# Designing a minibinder against a Deinococcus HIT domain protein

The target is a HIT domain-containing protein from Deinococcus.

Target sequence: MSGCIFCQIVAGDAPASMVAGNELAVAFLDIGAFTRGHTLVVPRRHAVTFTDLTPEEAAAMTALAQEVARAIQSSEVRGEGFNLWMANGAAAGQDVFHAHLHVFPRHAEDGVSVAVDALSPTRAELDEVAAGLRRALEPA

Starting minibinder: SKKERKELQKALEEDLRELNASIPYYERGLRVQRRMLKELEENGGEEAAEEIEEAKQFLKALFERYQKIKRDRKALKEMLAEVKRQN

The two are predicted to dock like this:
Amino acid sequence: MSGCIFCQIVAGDAPASMVAGNELAVAFLDIGAFTRGHTLVVPRRHAVTFTDLTPEEAAAMTALAQEVARAIQSSEVRGEGFNLWMANGAAAGQDVFHAHLHVFPRHAEDGVSVAVDALSPTRAELDEVAAGLRRALEPA
Amino acid sequence: SKKERKELQKALEEDLRELNASIPYYERGLRVQRRMLKELEENGGEEAAEEIEEAKQFLKALFERYQKIKRDRKALKEMLAEVKRQN
Repeated sequence: MSGCIFCQIVAGDAPASMVAGNELAVAFLDIGAFTRGHTLVVPRRHAVTFTDLTPEEAAAMTALAQEVARAIQSSEVRGEGFNLWMANGAAAGQDVFHAHLHVFPRHAEDGVSVAVDALSPTRAELDEVAAGLRRALEPA
Repeated sequence: SKKERKELQKALEEDLRELNASIPYYERGLRVQRRMLKELEENGGEEAAEEIEEAKQFLKALFERYQKIKRDRKALKEMLAEVKRQN
């Protein structure tokens, strides 16, 4: 996809700090890093969200993200922990429409936070939603 | 053919959508990289001279890419308008 910046990075046609790759995925540093070492893992194919990936692509991205997280924890950018983060769709905060899995180290008081007003569902409400999800997982 | 022109229009519309999405990515990246360079220049001393030069070259490359994306978007909008007139 010629208009997609992540496709261009995968092809070597745009500047990026490349970290690693495998058959179906590549890893490079985020230029707008939340913390030092913030890496993006993306599929080589132009897939928009996590549900657009093949099972093989999802497995390859996850394996590469694990390698990157281990490298972070063995390096000078190691944190007290790390996050895996993926935004799928504009409502979730996706800004580039090429699937990208964030891997970034965390430190106490690093300025990264998530604000959530949690719901308080009853057991019956949870069971109803769970039943609906089980139906959606059945083959058509 | 008319079918080929419709397929071209759809491809151009997809490319335009992707170019538009790339702009915020570059705007955030440029803002972050400019801040990093400023901090490095203020706090780095002579020992950071090579690091400062590398950061300047990277920032320049990002800015040139950003400007190219904006030019490509303008050109793509003009092509799309022409194809739409023909369809």

Every structure and binding outcome here is a computed prediction, not a measurement.

## The binding faces of the two helices

Trial 1 makes the replacements A21N+S22M+V32F in binder helix 1. A21 rests on target F97, V32 meets target G32, and S22 hydrogen-bonds to the backbone of target G3 and I5. True or false: this variant and the starting design bind about equally?

Result: False; predicted binding is far worse, and the start remains the running best. No reliable binding pose emerges. Methionine cannot reproduce serine's hydrogen bonds, and all three side chains grow, so lost bonds or crowding could be responsible.

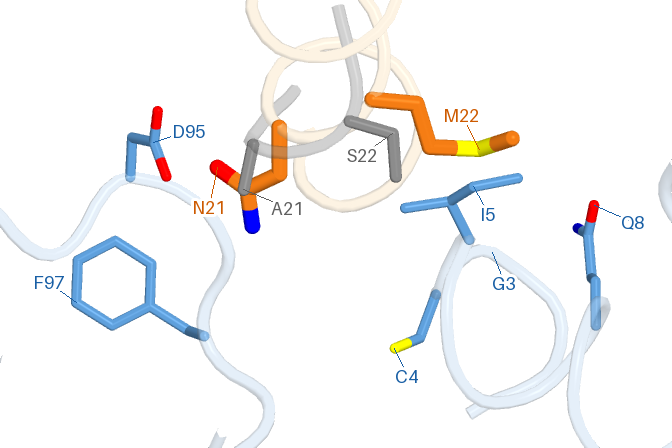
Binder S22M+A21N near target G3, I5 and F97, with old side chains gray, new ones orange and target residues blue. Throughout, dashed lines are the polar contacts of just the one model drawn; some don't hold up in repeat predictions, and the text doesn't count them.

Trial 2 tries Y26F+Q33S+A61R. Binder Y26 touches target I5, Q33 hydrogen-bonds to the backbone of target I31, and A61, in helix 2, sits against target P15. Would this variant outcompete the running best?

Result: No, it is predicted to lose by a wide margin, and its placement is uncertain. Serine may be too short to reach the target backbone, or arginine too large beside the proline.

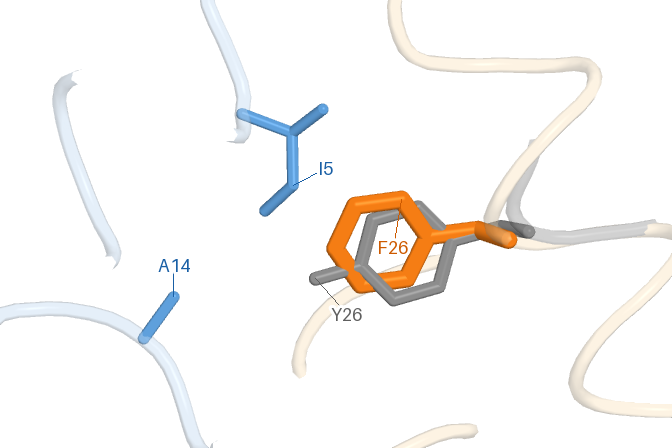
Binder Y26F near target I5 and A14, with the variant laid onto the earlier design's pose.

Trial 3 makes Y25F alone. Binder Y25 lies among the nonpolar target residues I5, F6, I31 and V96. Is removing its hydroxyl affinity-enhancing, affinity-reducing or neutral?

Result: Affinity-reducing, in the prediction. The variant has no dependable pose, so contacts cannot explain the loss, but the ring alone seems insufficient.

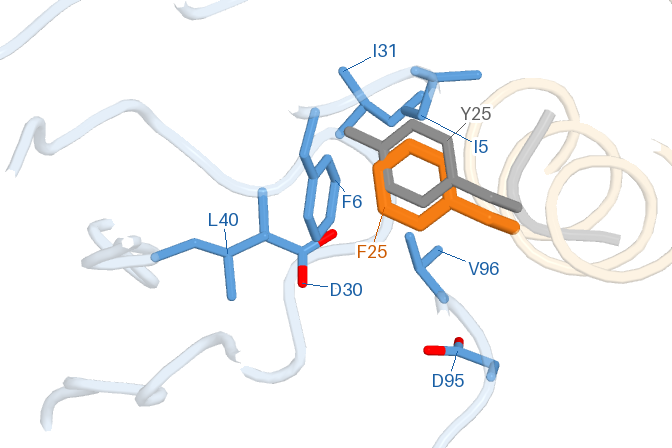
Binder Y25F among target I5, F6, D30, I31 and V96.

Trial 4 makes R65F in helix 2. Binder R65 hydrogen-bonds to the backbone of target D13 and touches target A14. Should we worry about giving up that bond?

Result: No, predicted binding is far better, and this variant becomes the running best. F65 lies against target I5, Q8, A14 and P15, a largely nonpolar patch that probably suits a ring better than a flexible, charged side chain. Elsewhere, binder Y25 gains a hydrogen bond to target D30 and trades contact with target I31 for D95.

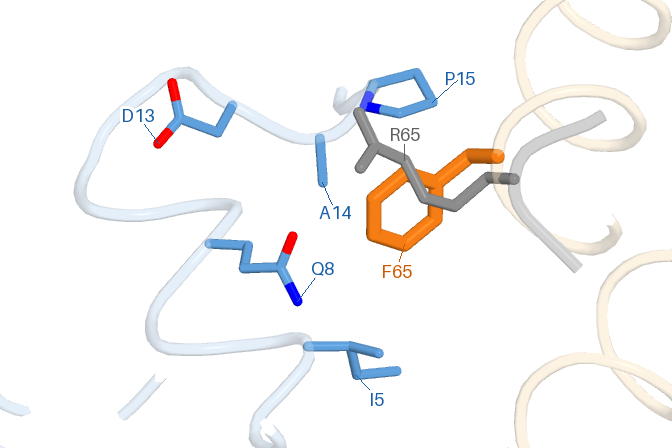
Binder R65F beside target I5, Q8, D13, A14 and P15.

Trial 5 makes G29N in helix 1, where binder G29 only grazes target I31 and G32. Does this improve, impair or maintain binding?

Result: It is expected to impair binding severely, and no convincing complex is found. A glycine with little contact can still matter, since it may let the helix approach where a side chain would not fit.

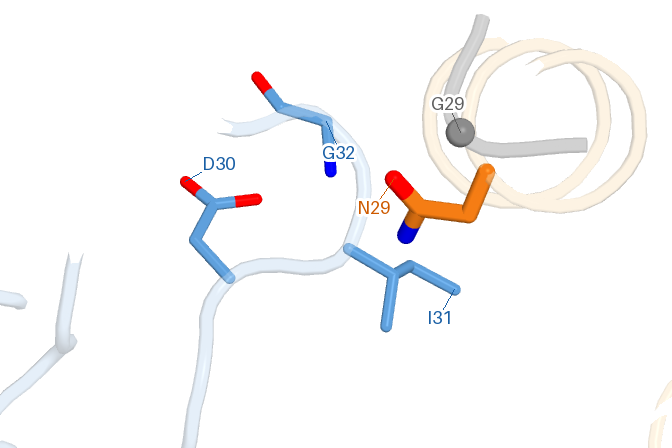
Binder G29N beside target D30, I31 and G32.

## The aromatic contacts and their neighbours

Trial 6 makes F65Y, adding a hydroxyl to the binder ring that meets target I5, Q8, A14 and P15. True or false: the variant and the running best bind about equally?

Result: True, by prediction, and F65 stays. Tyrosine keeps the contacts with target I5, A14 and P15, though not Q8. The shared ring probably does the work, with the hydroxyl bringing no net benefit.

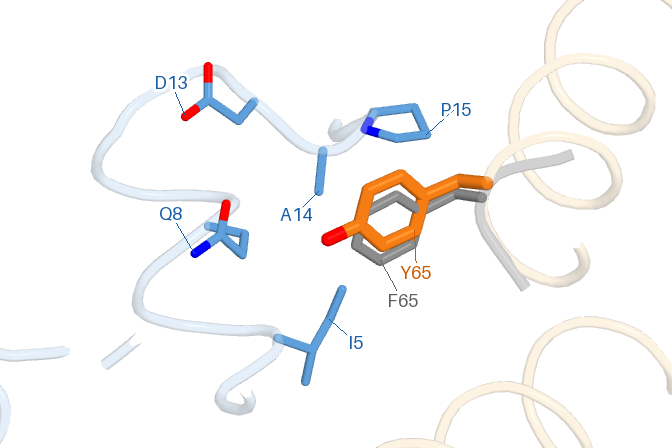
Binder F65Y beside target I5, Q8, A14 and P15.

Trial 7 combines D15L+Y25E+Y26H. Binder D15 hydrogen-bonds to target S2, Y25 bonds to target D30 amid nonpolar neighbours, and Y26 now touches target I31. Would this variant win a competition with the running best?

Result: No, it is modelled as far weaker, with no trustworthy pose. Glutamate would remove the ring and bring negative charge near target D30 and D95, while leucine cannot make aspartate's hydrogen bond. Either could hurt, but the three effects cannot be separated.

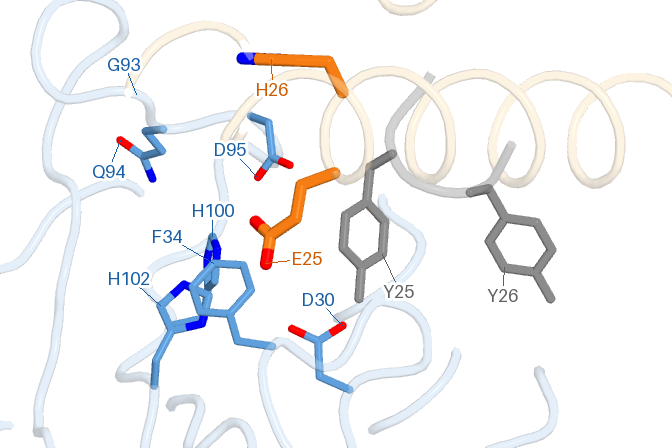
Binder Y25E+Y26H with target D30, F34, D95, H100 and H102.

Trial 8 returns to Y25F, now with F65 in place. Binder Y25 touches target I5, F6, D95 and V96 and hydrogen-bonds to target D30. Where does the replacement belong this time: enhancing, reducing or neutral?

Result: It reduces predicted affinity again. The ring keeps those four neighbours but loses target D30, and binder F65 and I69 lose touch with target I5. The hydroxyl probably helps anchor the helix, although the D30 bond may not be the whole explanation: it is not seen in the starting design, where Y25F also hurts.

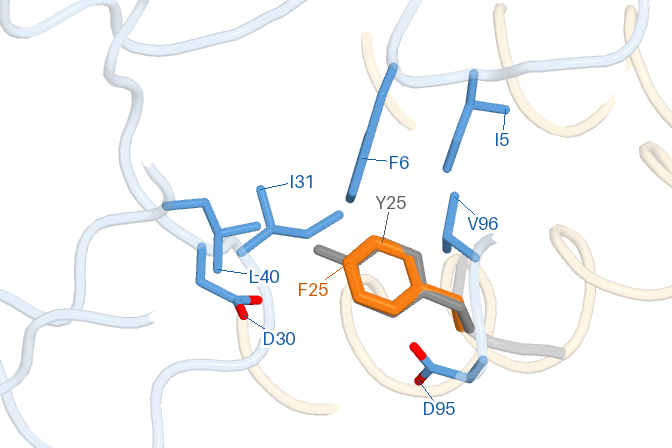
Binder Y25F with target I5, F6, D30, D95 and V96.

Trial 9 tries S22W+Y25F+F58Y. Binder S22 sits against target I5, Y25 bonds to target D30, and F58, in helix 2, covers target P15, A16 and I31. Is there reason to fear for binding?

Result: Yes, binding is predicted to worsen greatly, and the binder cannot be placed with confidence. Y25F is already unfavorable alone. The larger loss may come from forcing tryptophan into a serine's space, though F58Y could contribute.

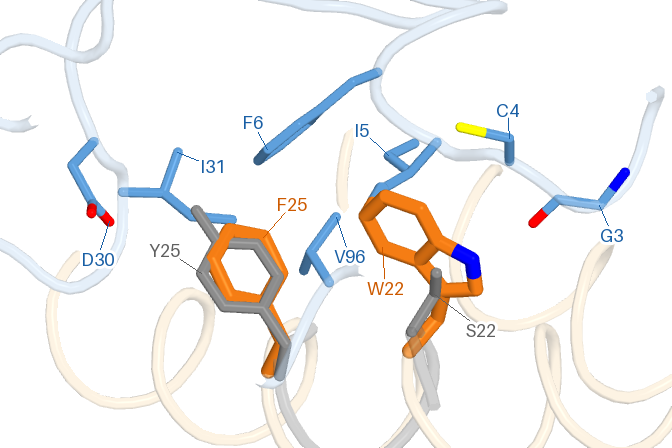
Binder Y25F+S22W near target G3, I5, F6, D30 and V96.

## The target's N-terminal segment and the length of helix 2

Trial 10 makes E18D+Y26L+L76V. Binder E18 touches target G3 and C4 and hydrogen-bonds to target H46. Binder Y26 meets target I31, while L76 has no lasting target contact. What is your estimate: stronger, weaker or unchanged binding?

Result: Predicted binding is stronger, and all three replacements enter the running best. D18 keeps target G3 and C4 but bonds to the backbone of target M1 instead of to H46. L26 meets target I5, and binder D15 and S22 gain hydrogen bonds to the target backbone. Smaller side chains may let helix 1 seat better, but no single replacement can take the credit.

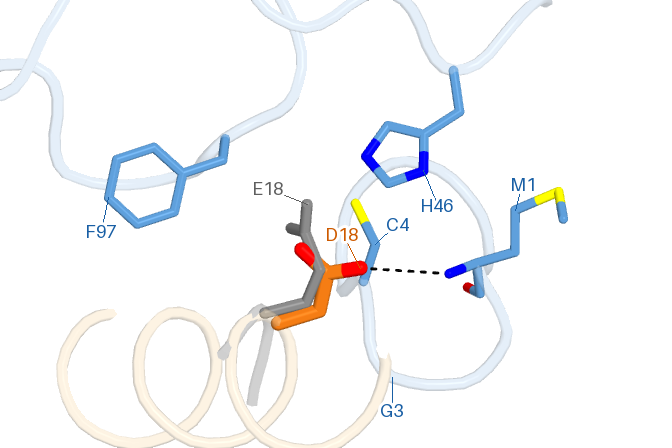
Binder E18D near target M1, G3, C4 and H46.

Trial 11 makes K68E, reversing the charge of a helix 2 residue that has no consistent partner on the target. True or false: binding stays about the same?

Result: True, the predictions are about equal, and K68 stays. Glutamate finds no steady partner either, which probably explains the tolerance. Binder D15 loses its hydrogen bond to target S2 without evident cost.

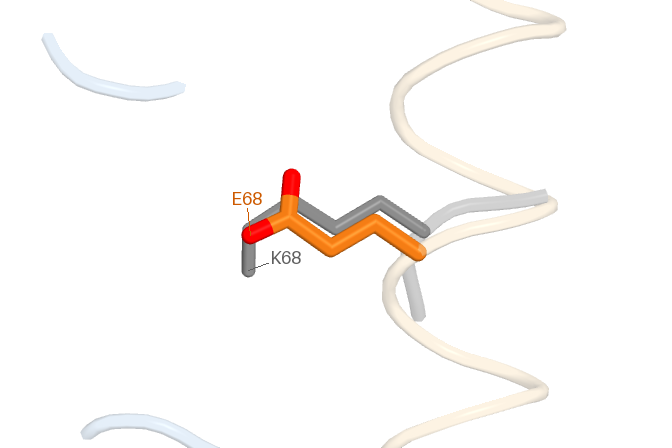
Binder K68E, with no target residue close enough to be drawn.

Trial 12 combines L26K+F58L+F65M. Binder L26 touches target I5, F58 covers target P15, A16 and I31, and F65 meets target I5, Q8, A14 and P15. Could this variant displace the running best from the target?

Result: No, it is expected to bind far more weakly, and its pose is unresolved. Removing two rings while placing a charge beside target I5 plausibly undermines the nonpolar packing, though each replacement's share is unknown.

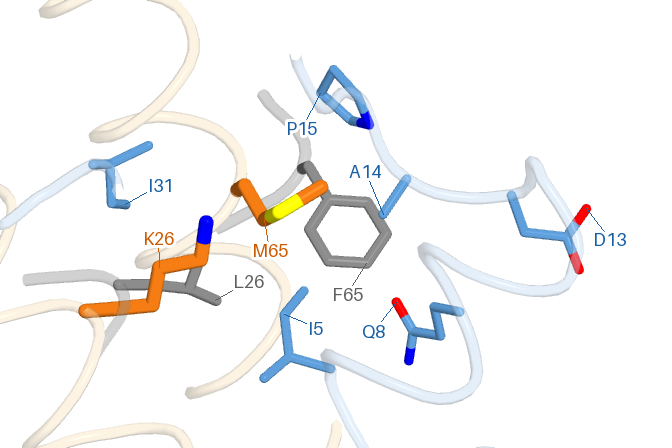
Binder F65M+L26K near target I5, Q8, A14, P15 and I31.

Trial 13 makes L19F in helix 1, where binder L19 touches target G3. How would you classify its effect on affinity?

Result: It enhances predicted affinity and joins the running best. F19 lies against target S2 and G3, and its backbone hydrogen-bonds to that of G3. Binder D15 also gains a bond to the backbone of target S2. The flat ring may settle over these small residues and help align the two chains.

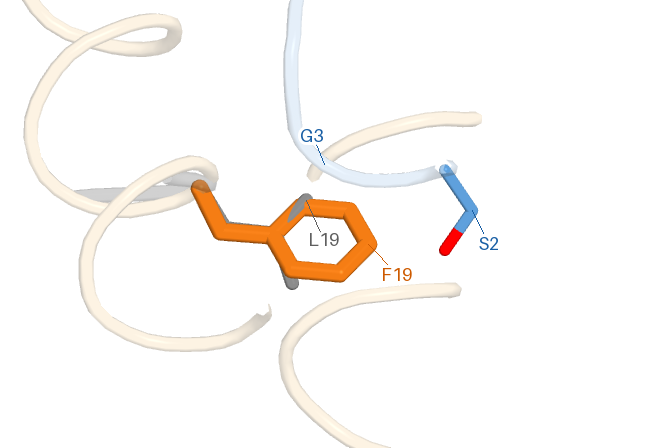
Binder L19F beside target S2 and G3.

## The contacts at target F97 and P15

Trial 14 makes R17K in helix 1, where binder R17 leans on target F97. Should losing the arginine concern us?

Result: No, modelled binding is about the same, and the running best keeps R17. Lysine also touches target F97, probably because both side chains offer a hydrocarbon stretch.

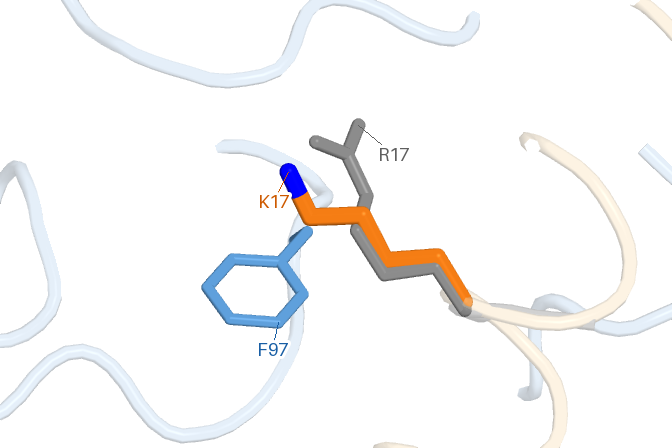
Binder R17K beside target F97.

Trial 15 makes R17Q, removing the positive charge beside target F97. Do you expect binding to rise, fall or hold?

Result: It is predicted to hold, and R17 again stays. Glutamine keeps the contact with target F97, suggesting that charge matters little here.

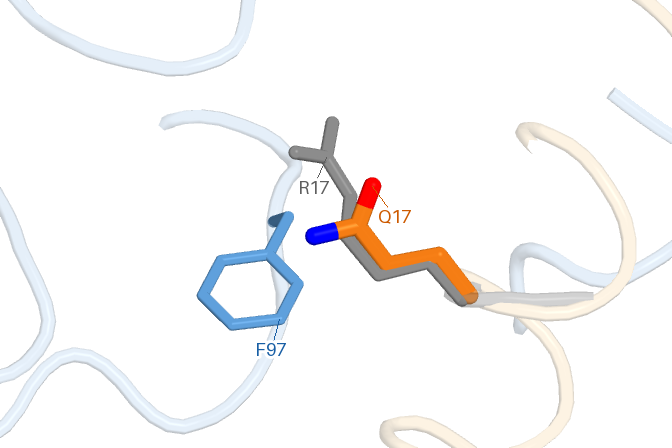
Binder R17Q beside target F97.

Trial 16 makes F65S, putting a small polar side chain where the binder's ring meets target I5, Q8, A14 and P15. True or false: the variant matches the running best?

Result: False; predicted binding is worse, so F65 stays. Serine only brushes target D13, A14 and P15. Binder I69 picks up target I5 and Q8, but binder D15 loses its bonds to the target backbone and V32 loses target G32. With tyrosine tolerated and arginine and serine both poorer, this position appears to favor an aromatic ring.

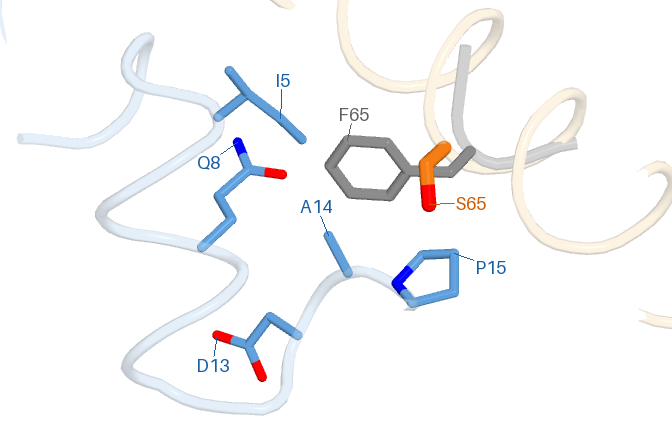
Binder F65S beside target I5, Q8, D13, A14 and P15.

## The whole interface

The best design overall is that of trial 13. It carries E18D+L19F+Y26L+R65F+L76V and is predicted to bind far better than the start.

Final sequence: SKKERKELQKALEEDLRDFNASIPYLERGLRVQRRMLKELEENGGEEAAEEIEEAKQFLKALFEFYQKIKRDRKAVKEMLAEVKRQN

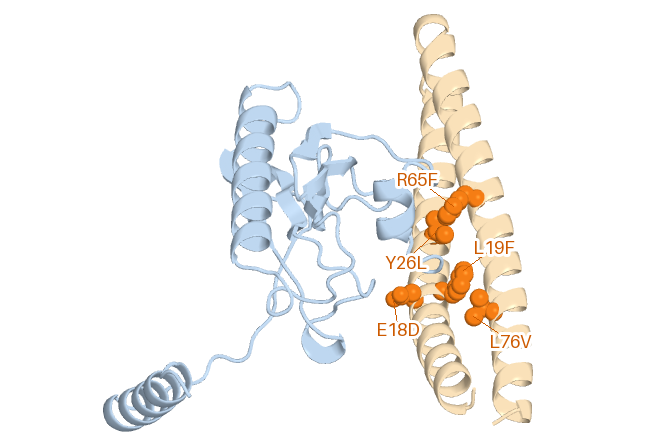
The whole final complex, with the target pale blue, the binder pale orange and side chains that differ from the start as orange spheres.

What does this target want from a binder? On helix 1, the predictions favor tyrosine at 25, with its ring among target I5, F6, I31 and V96 and its hydroxyl bonded to target D30. They also favor phenylalanine at 19, against target S2 and G3. Binder D15, S22 and Q33 supply hydrogen bonds to the target backbone, and D18 and L26 add packing, though these positions are tested only in combinations.

On helix 2, the predictions favor an aromatic ring at 65, over target I5, A14 and P15. Nonpolar binder residues F58, A61 and L62 extend that surface across target P15 and I31. Binder positions 17 and 68 tolerate the replacements tried.

The predictions argue against removing the hydroxyl at 25, putting arginine or serine at 65, or replacing glycine 29 with asparagine. More tentatively, since the evidence comes from combined replacements, they disfavor bulk at 22 and charge at 25, 26 or 61.